The target is an SCP2 sterol-binding domain-containing protein from Bacillota.

Target sequence: MATAEELREALEDFVFRYREEPRLKVMNRDWDRVLHVAPTDLPEGHFTLRVKDGDVFLEDGAPENPDMVLRATSDLLTDLFFGDISPTEPYMKGDLRIEASEEDTMRLDVITLMIWGE

Starting nanobody, numbered sequentially along the chain: QVQLVESGGGLVQAGGSLTLSCVASGRSFSLHNMGWFRQAPGKEREFVAAIRPYPSKTNYADSVKGRFTISRDDAKNTVYLQMNSLKPEETAVYYCAARRGGRALSSAERYDYWGQGTQVTVSS

In silico complex, binder last:
């Protein structure tokens, strides 16, 4: 089980890498969204990723009205946001649940590819 | 693709100091976790130190804590290993390694790119 501090570090690393990819700011300029990072096993480890004007911001705590929710164990979320594992297999097995529209889920997949793809 | 070239190895007396450098070529050095590993003859490759770019964090094998320091200079695409108070058992080929993502990792199989190695010999 990851700690809240470890998950926060993974999210900070993700935000850093997002900002180092200028194509993401352009792609997401009019895609304002609120993402709830929701560990199933870590009550103090809930976080918000806010996409606004193409930028992304990390906030403590669960958002009031999320557009998207990622539910998984704290270990899985930490590994995903550090880019140590692909989300595909956990998603297919049901270990990662994505509560979002089909369009938003596909957008998340593209974002993941742009950050971790080579 | 990242290519890594180590330098700074050589012969040093026990108790001495040596600085290793690893220059990276390719894209996005600032996004890579960097590590140092070593392999003595007849032994398996072992973890020495790693450094993550953001949030910045270092990790060391217990055997080198307090004596070795890993650092990076992103402007020069270079990672360093300062080795102080060297012991003869630290004679080995030292390898620089890189991985684009993840934590500062101690497992060699998780690193994607490796240098050719530089020999460090610590005489008694």
């Amino acid at each position: 089980m990851a700690t809240a501090e470890e998950l926060r570090e993974a999210l900070e690393d993700f935000v850093f890498r997002y900002r180092e990819e200028p194509r993401l700011k352009v792609m997401n300029r009019d895609w304002d969204r609120v993402l709830h990072v929701a560990p199933t096993d870590l009550p103090e480890g809930h976080f918000t990723l806010r996409v606004k004007d193409g930028d992304v911001f990390l906030e403590d705590g669960a958002p009031e009205n999320p557009d998207m929710v990622l539910r998984a164990t704290s270990d899985l979320l930490t590994d995903l946001f550090f880019g140590d594992i692909s989300p595909t297999e956990p998603y297919m097995k049901g270990d990662l649940r994505i509560e979002a529209s089909e369009e938003d889920t596909m957008r998340l997949d593209v974002i993941t590819l742009m950050i971790w793809g080579e | 693709q990242v290519q890594l070239v180590e330098s700074g190895g050589g012969l040093v007396q026990a108790g001495g100091s040596l600085t290793l450098s690893c220059v990276a070529s390719g894209r996005s050095f600032s996004l890579h976790n960097m590590g140092w590993f070593r392999q003595a003859p007849g032994k398996e490759r072992e973890f020495v130190a790693a450094i993550r770019p953001y949030p910045s964090k270092t990790n060391y094998a217990d055997s080198v804590k307090g004596r070795f320091t890993i650092s990076r200079d992103d402007a020069k695409n270079t990672v360093y290993l300062q080795m102080n108070s060297l012991k003869p058992e630290e004679t080995a080929v030292y390898y620089c390694a890189a991985r684009r993502g993840g934590r500062a990792l101690s497992s060699a199989e998780r690193y994607d790119y490796w240098g050719q190695g530089t020999q460090v010999t610590v005489s008694s």

All structures and changes in binding described here are computational predictions, not experimental observations.

## Step 1: G101L

G101, in the binder's CDR3, lightly brushes target residues R17, F82, D84 and W116. What happens when G101L adds a hydrophobic side chain?

Prediction: The substitution is expected to hurt, and the starting design remains the running best. No reliable binding pose emerges. The loop may need glycine's small size or flexibility here.

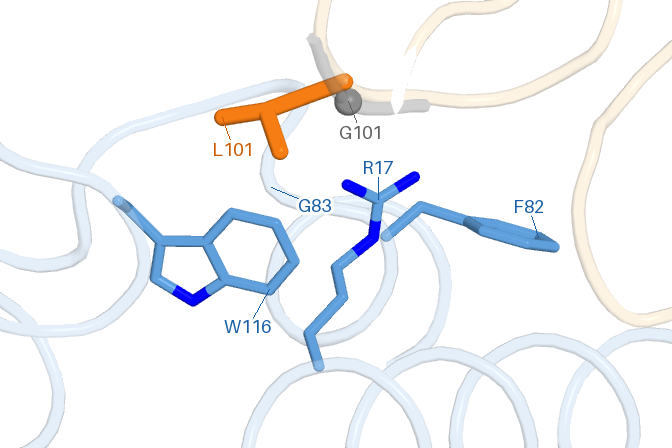
G101L near target R17, F82, G83 and W116, with the old side chain in gray, the new one in orange and target residues in blue. Each close-up shows one of several predicted models, with close polar atoms joined by dashes; some don't hold up in repeat predictions, and the text doesn't count them.

## Step 2: G102F

Next door, the binder's G102 forms a backbone-to-backbone hydrogen bond with target F82. How does an aromatic ring fare here in G102F?

Prediction: Predicted binding is greatly reduced, so glycine stays. The nanobody cannot be placed with confidence, perhaps because the ring obstructs the close approach of the backbones.

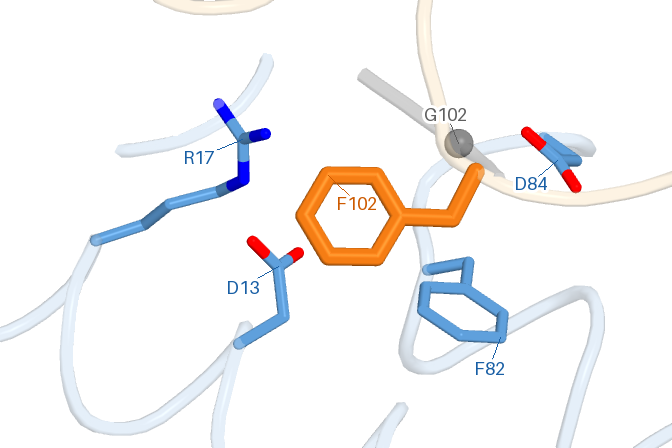
G102F with target D13, R17, F82 and D84.

## Step 3: R103M

The binder's R103, also in CDR3, forms a salt bridge with target D79 and rests against target F82. What does R103M, long but uncharged, do?

Prediction: It is computed to be strongly unfavorable and is dropped. There is no trustworthy pose to inspect, but methionine cannot form a salt bridge, which suggests that the positive charge matters.

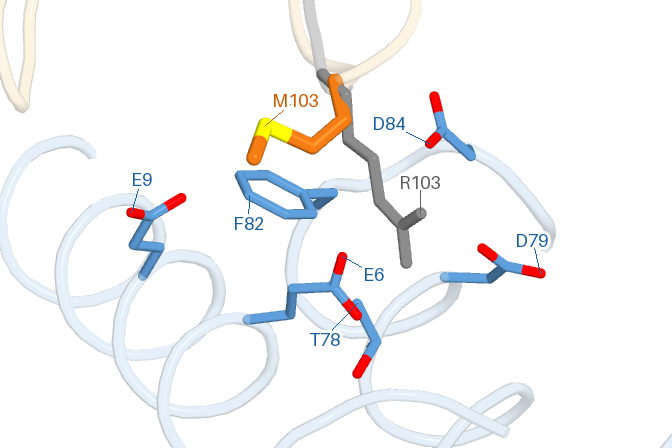
R103M with target E6, E9, T78, D79, F82 and D84.

## Step 4: Y54F and G102E

Y54 in the binder's CDR2 lies against target E12 and F16, while binder G102 bonds to the backbone of target F82. What if Y54F removes a hydroxyl and G102E adds an acidic side chain?

Prediction: The pair is predicted to weaken binding sharply and is not kept. No dependable pose is found. Step 2 casts suspicion on losing the glycine, but this result alone cannot separate the substitutions.

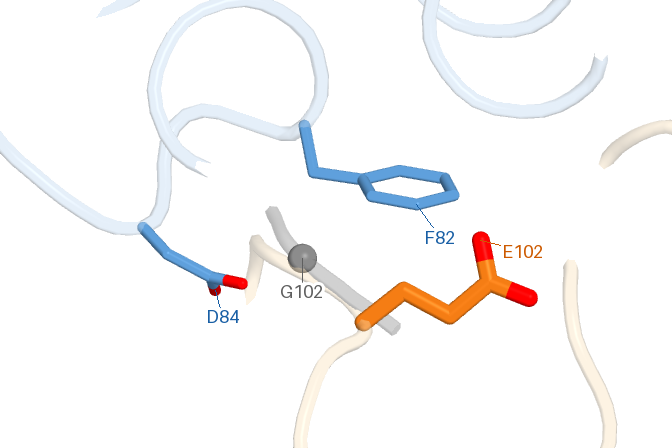
G102E with target F82 and D84.

## Step 5: Y54F

What does Y54F do alone, changing only the binder's ring that lies against target E12 and F16?

Prediction: Predicted binding is improved, and Y54F joins the running best. Phenylalanine touches the same target residues, so the ring probably supplies the useful contact, without a hydroxyl that is costly to shield from water. This also points to G102E as the problem in step 4.

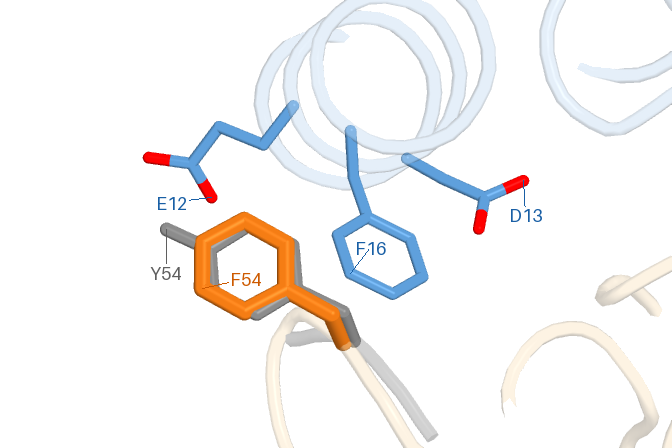
Y54F with target E12, D13 and F16.

## Step 6: R99Y

R99 in the binder's CDR3 forms a salt bridge with target D84. How does R99Y, a neutral ring with a hydroxyl, compare?

Prediction: It is expected to hurt considerably, so arginine stays. Tyrosine hydrogen bonds to target D84, but that is probably a poor replacement for the attraction between opposite charges.

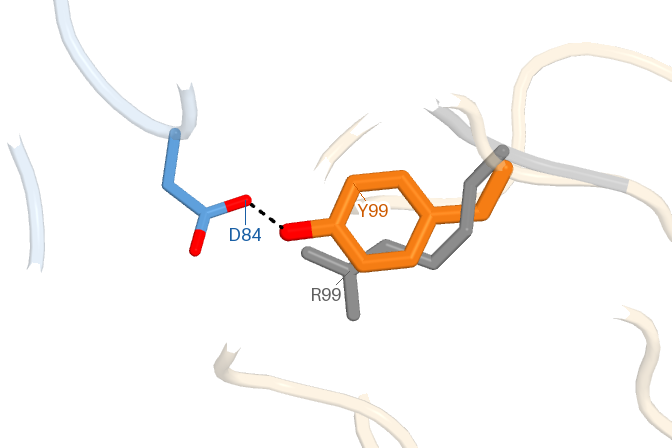
R99Y with target D84.

## Step 7: P53T

The binder's P53, in CDR2, has no consistent contact with the target. What follows when P53T replaces its rigid ring with a small polar side chain?

Prediction: The substitution is computed to be favorable and is carried forward with Y54F. T53 only grazes target F16 and R17, which hardly explains the gain. Removing proline may let the loop settle more comfortably.

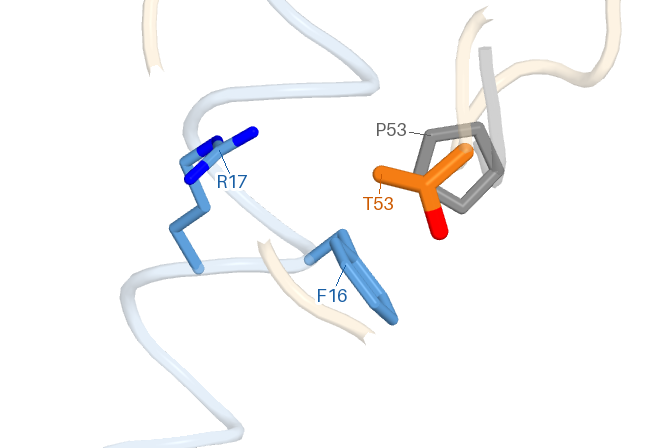
P53T with target F16 and R17.

## Step 8: L31K

L31 in the binder's CDR1 nestles against target F16 and E20, and its backbone hydrogen bonds to target R17. What is the effect of adding a positive charge with L31K?

Prediction: Predicted binding is reduced, and leucine is retained. K31 keeps the backbone bond and gains a salt bridge with target E21, but loses the packing against F16 and E20. The new charge pair seems to be worth less than leucine's nonpolar contact.

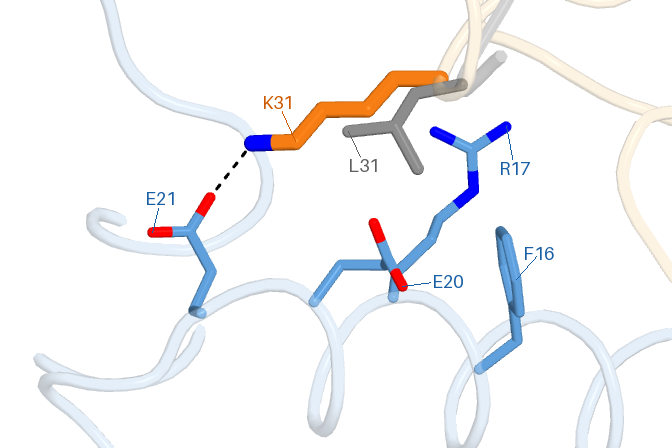
L31K with target F16, R17, E20 and E21.

## Step 9: R99Y with T53 in place

The running best now carries T53, and its R99 still pairs with target D84. How does R99Y fare in this setting?

Prediction: It is again computed to be strongly unfavorable and is discarded. This time Y99 has no lasting target contact. Binder R100 also loses its packing against target W116, and binder R103 its hydrogen bond to the backbone of target D75, suggesting that R99 helps position the wider loop.

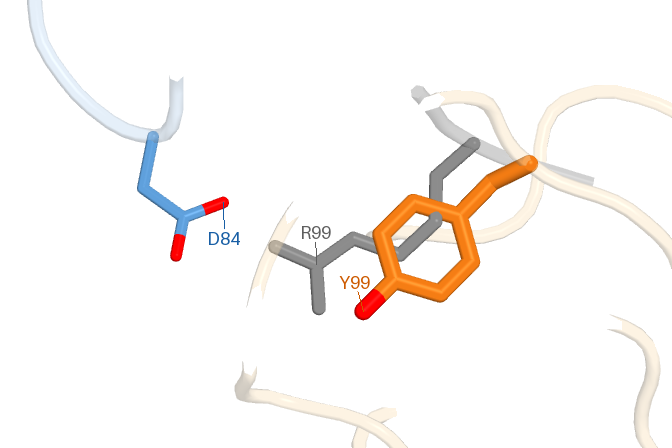
R99Y with target D84.

## Step 10: P55L

P55 in the binder's CDR2 sits against target E9, E12 and D13. What does the larger, more flexible side chain of P55L do?

Prediction: It is predicted to weaken binding, so proline stays. L55 makes no stable contact with the target. Binder L31 loses its packing against target F16, and binder R52 its salt bridge with target E9. Proline's compact, rigid shape probably helps seat this side of the nanobody.

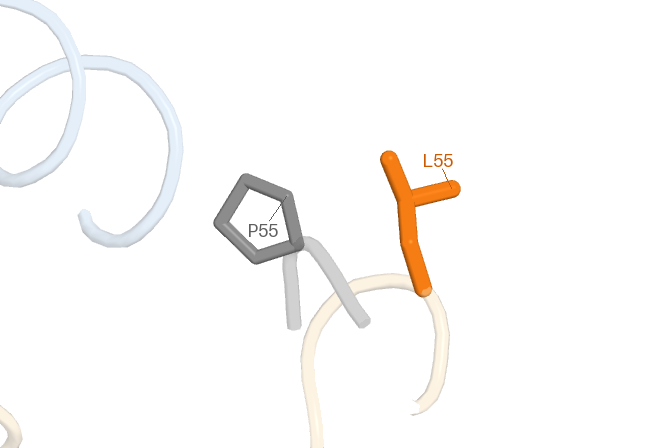
P55L, with the old binder laid onto the new pose and no target residue close enough to draw.

## Step 11: G102D

In the running best, the backbone of G102 hydrogen bonds to target D84 as well as to the backbone of target F82. How does a short acidic side chain fare in G102D?

Prediction: Predicted binding is greatly reduced, and the substitution is dropped. As with phenylalanine and glutamate, no convincing pose emerges. The common cause may be a need for glycine's size or backbone freedom, with repulsion from target D84 possibly adding to the cost of the acids.

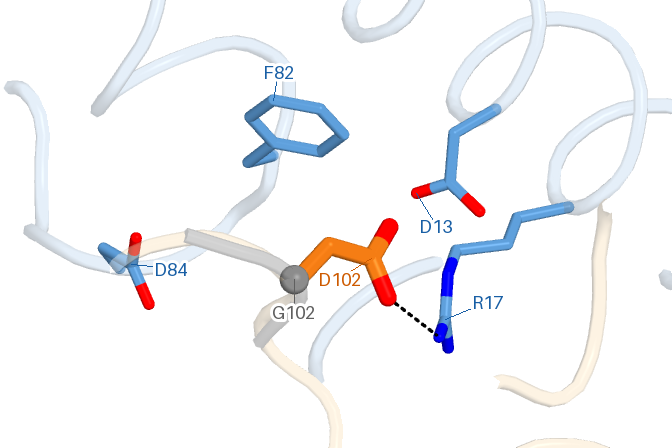
G102D with target D13, R17, F82 and D84.

## Step 12: R52K and Y113K

The binder's R52, in CDR2, lies against target E9 and F82 and forms a salt bridge with E9. Its Y113, in CDR3, has no regular target contact. What happens when R52K and Y113K make both lysine?

Prediction: The pair is expected to hurt and is not kept. K52 loses the salt bridge and only skims target F82, K113 stays out of contact, and binder P55 loses its packing against target E9 and E12. Lysine's shorter reach at position 52 is a plausible cause, though neither substitution is tested alone.

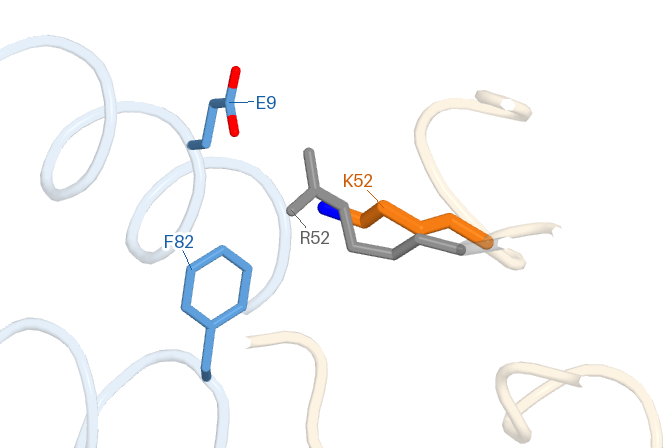
R52K with target E9 and F82.

## Step 13: T53R and Y113W

Binder T53 lightly touches target F16 and R17, while binder Y113 makes no persistent contact. What do the larger side chains of T53R and Y113W bring?

Prediction: Predicted binding is essentially unchanged, and the running best stays as it is. R53 leans against target F16, and W113 does not engage the target. The added contact may be worth little, or the substitutions may offset each other.

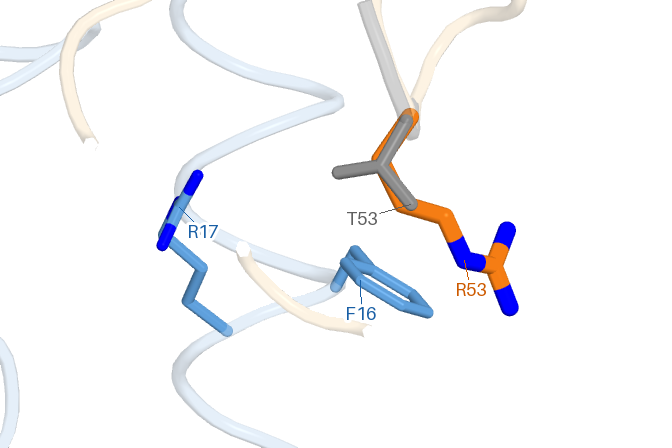
T53R with target F16 and R17.

## Step 14: H32Y and R110K

H32 in the binder's CDR1 has no sustained target contact, while R110 in its CDR3 forms a salt bridge with target D84. What is the combined effect of H32Y and R110K?

Prediction: Together they are predicted to strengthen binding, and both enter the running best. Neither new residue holds a contact with the target, and the salt bridge from position 110 is gone, so the contacts do not explain the gain. An effect on loop shape is possible, and neither substitution can be credited alone.

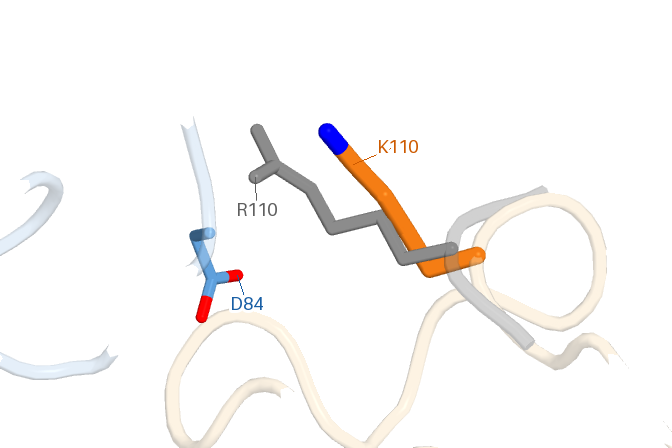
R110K with target D84.

## Step 15: L31K beside Y32

With tyrosine now next to it, binder L31 still rests against target F16 and E20 and bonds through its backbone to target R17. What does L31K do here?

Prediction: It is computed to be unfavorable, and leucine stays. K31 keeps the backbone bond, lies against target E20 and forms a salt bridge with target E21. Both lysine variants lose the packing against target F16, making that the likeliest cost.

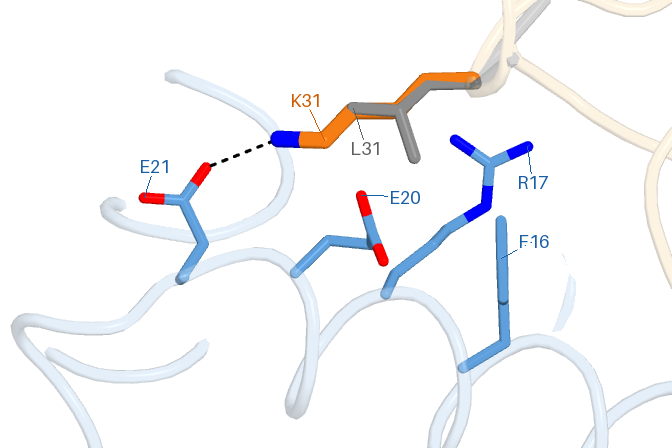
L31K with target F16, R17, E20 and E21.

## Step 16: R99Y and D112A

Binder R99 retains its salt bridge with target D84, while binder D112, also in CDR3, has no consistent target contact. What if R99Y comes with D112A, which removes a negative charge?

Prediction: The pair is expected to hurt badly and is dropped. Y99 hydrogen bonds to target D84, and A112 makes no lasting contact. The binder's net charge is preserved, so together with steps 6 and 9 this suggests that the local salt bridge is what matters.

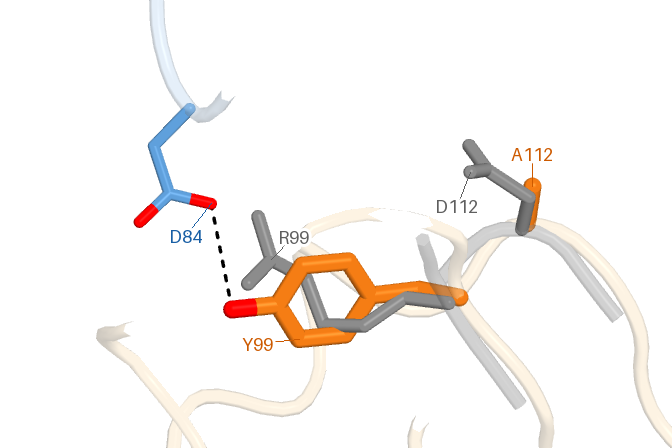
R99Y and D112A with target D84.

## Step 17: S56G

S56 in the binder's CDR2 has no stable contact with the target. What happens when S56G removes its side chain?

Prediction: Predicted binding is reduced, so serine stays. G56 is also out of contact, but its neighbors change partners. Binder K57 takes over from R52 in the salt bridge with target E9, and binder P55 loses its packing against target E9 and E12. Glycine's flexibility may let the loop slip into a less useful shape.

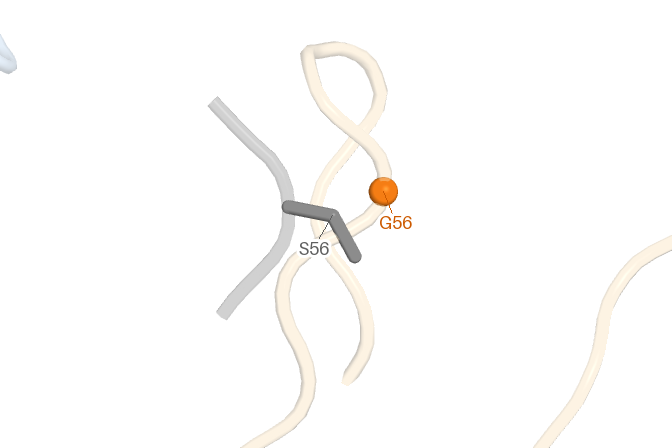
S56G, with no target residue close enough to draw.

## What this target wants from a binder

The best design overall comes from step 14 and carries H32Y, P53T, Y54F and R110K. Its predicted binding is greatly improved over the start, and its interface is modelled with confidence.

Final sequence: QVQLVESGGGLVQAGGSLTLSCVASGRSFSLYNMGWFRQAPGKEREFVAAIRTFPSKTNYADSVKGRFTISRDDAKNTVYLQMNSLKPEETAVYYCAARRGGRALSSAEKYDYWGQGTQVTVSS

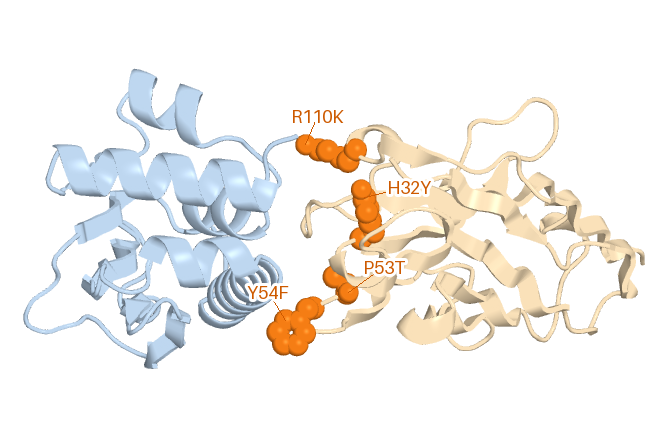
The whole final complex, with the target in pale blue, the binder in pale orange and the side chains that differ from the start as orange spheres.

The predictions favor an arginine-rich CDR3 against this largely helical, acidic site. Binder R99 pairs with target D84, and binder R103 pairs with target D75 and D79 while lying against F82. Binder R100, never varied, pairs with target E118 and hydrogen bonds to target R17 and I115, although it sits near the like charge of R17. Between these arginines, glycine is favored at 101 and 102, where the G102 backbone bonds to target F82 and D84.

Around target F16, the predictions favor nonpolar side chains: leucine at binder position 31 and phenylalanine at 54. In CDR2 they also favor R52 reaching target E9, P55 fitting against target E9, E12 and D13, and threonine over proline at 53. H32Y and R110K are favored as a pair, for reasons that remain unclear.

The changes to avoid most, by these predictions, are a side chain at binder position 102 and a neutral replacement for R99 or R103. Leucine at 55 or 101, glycine at 56 and lysine at 31 are also expected to hurt, the last despite its new salt bridge.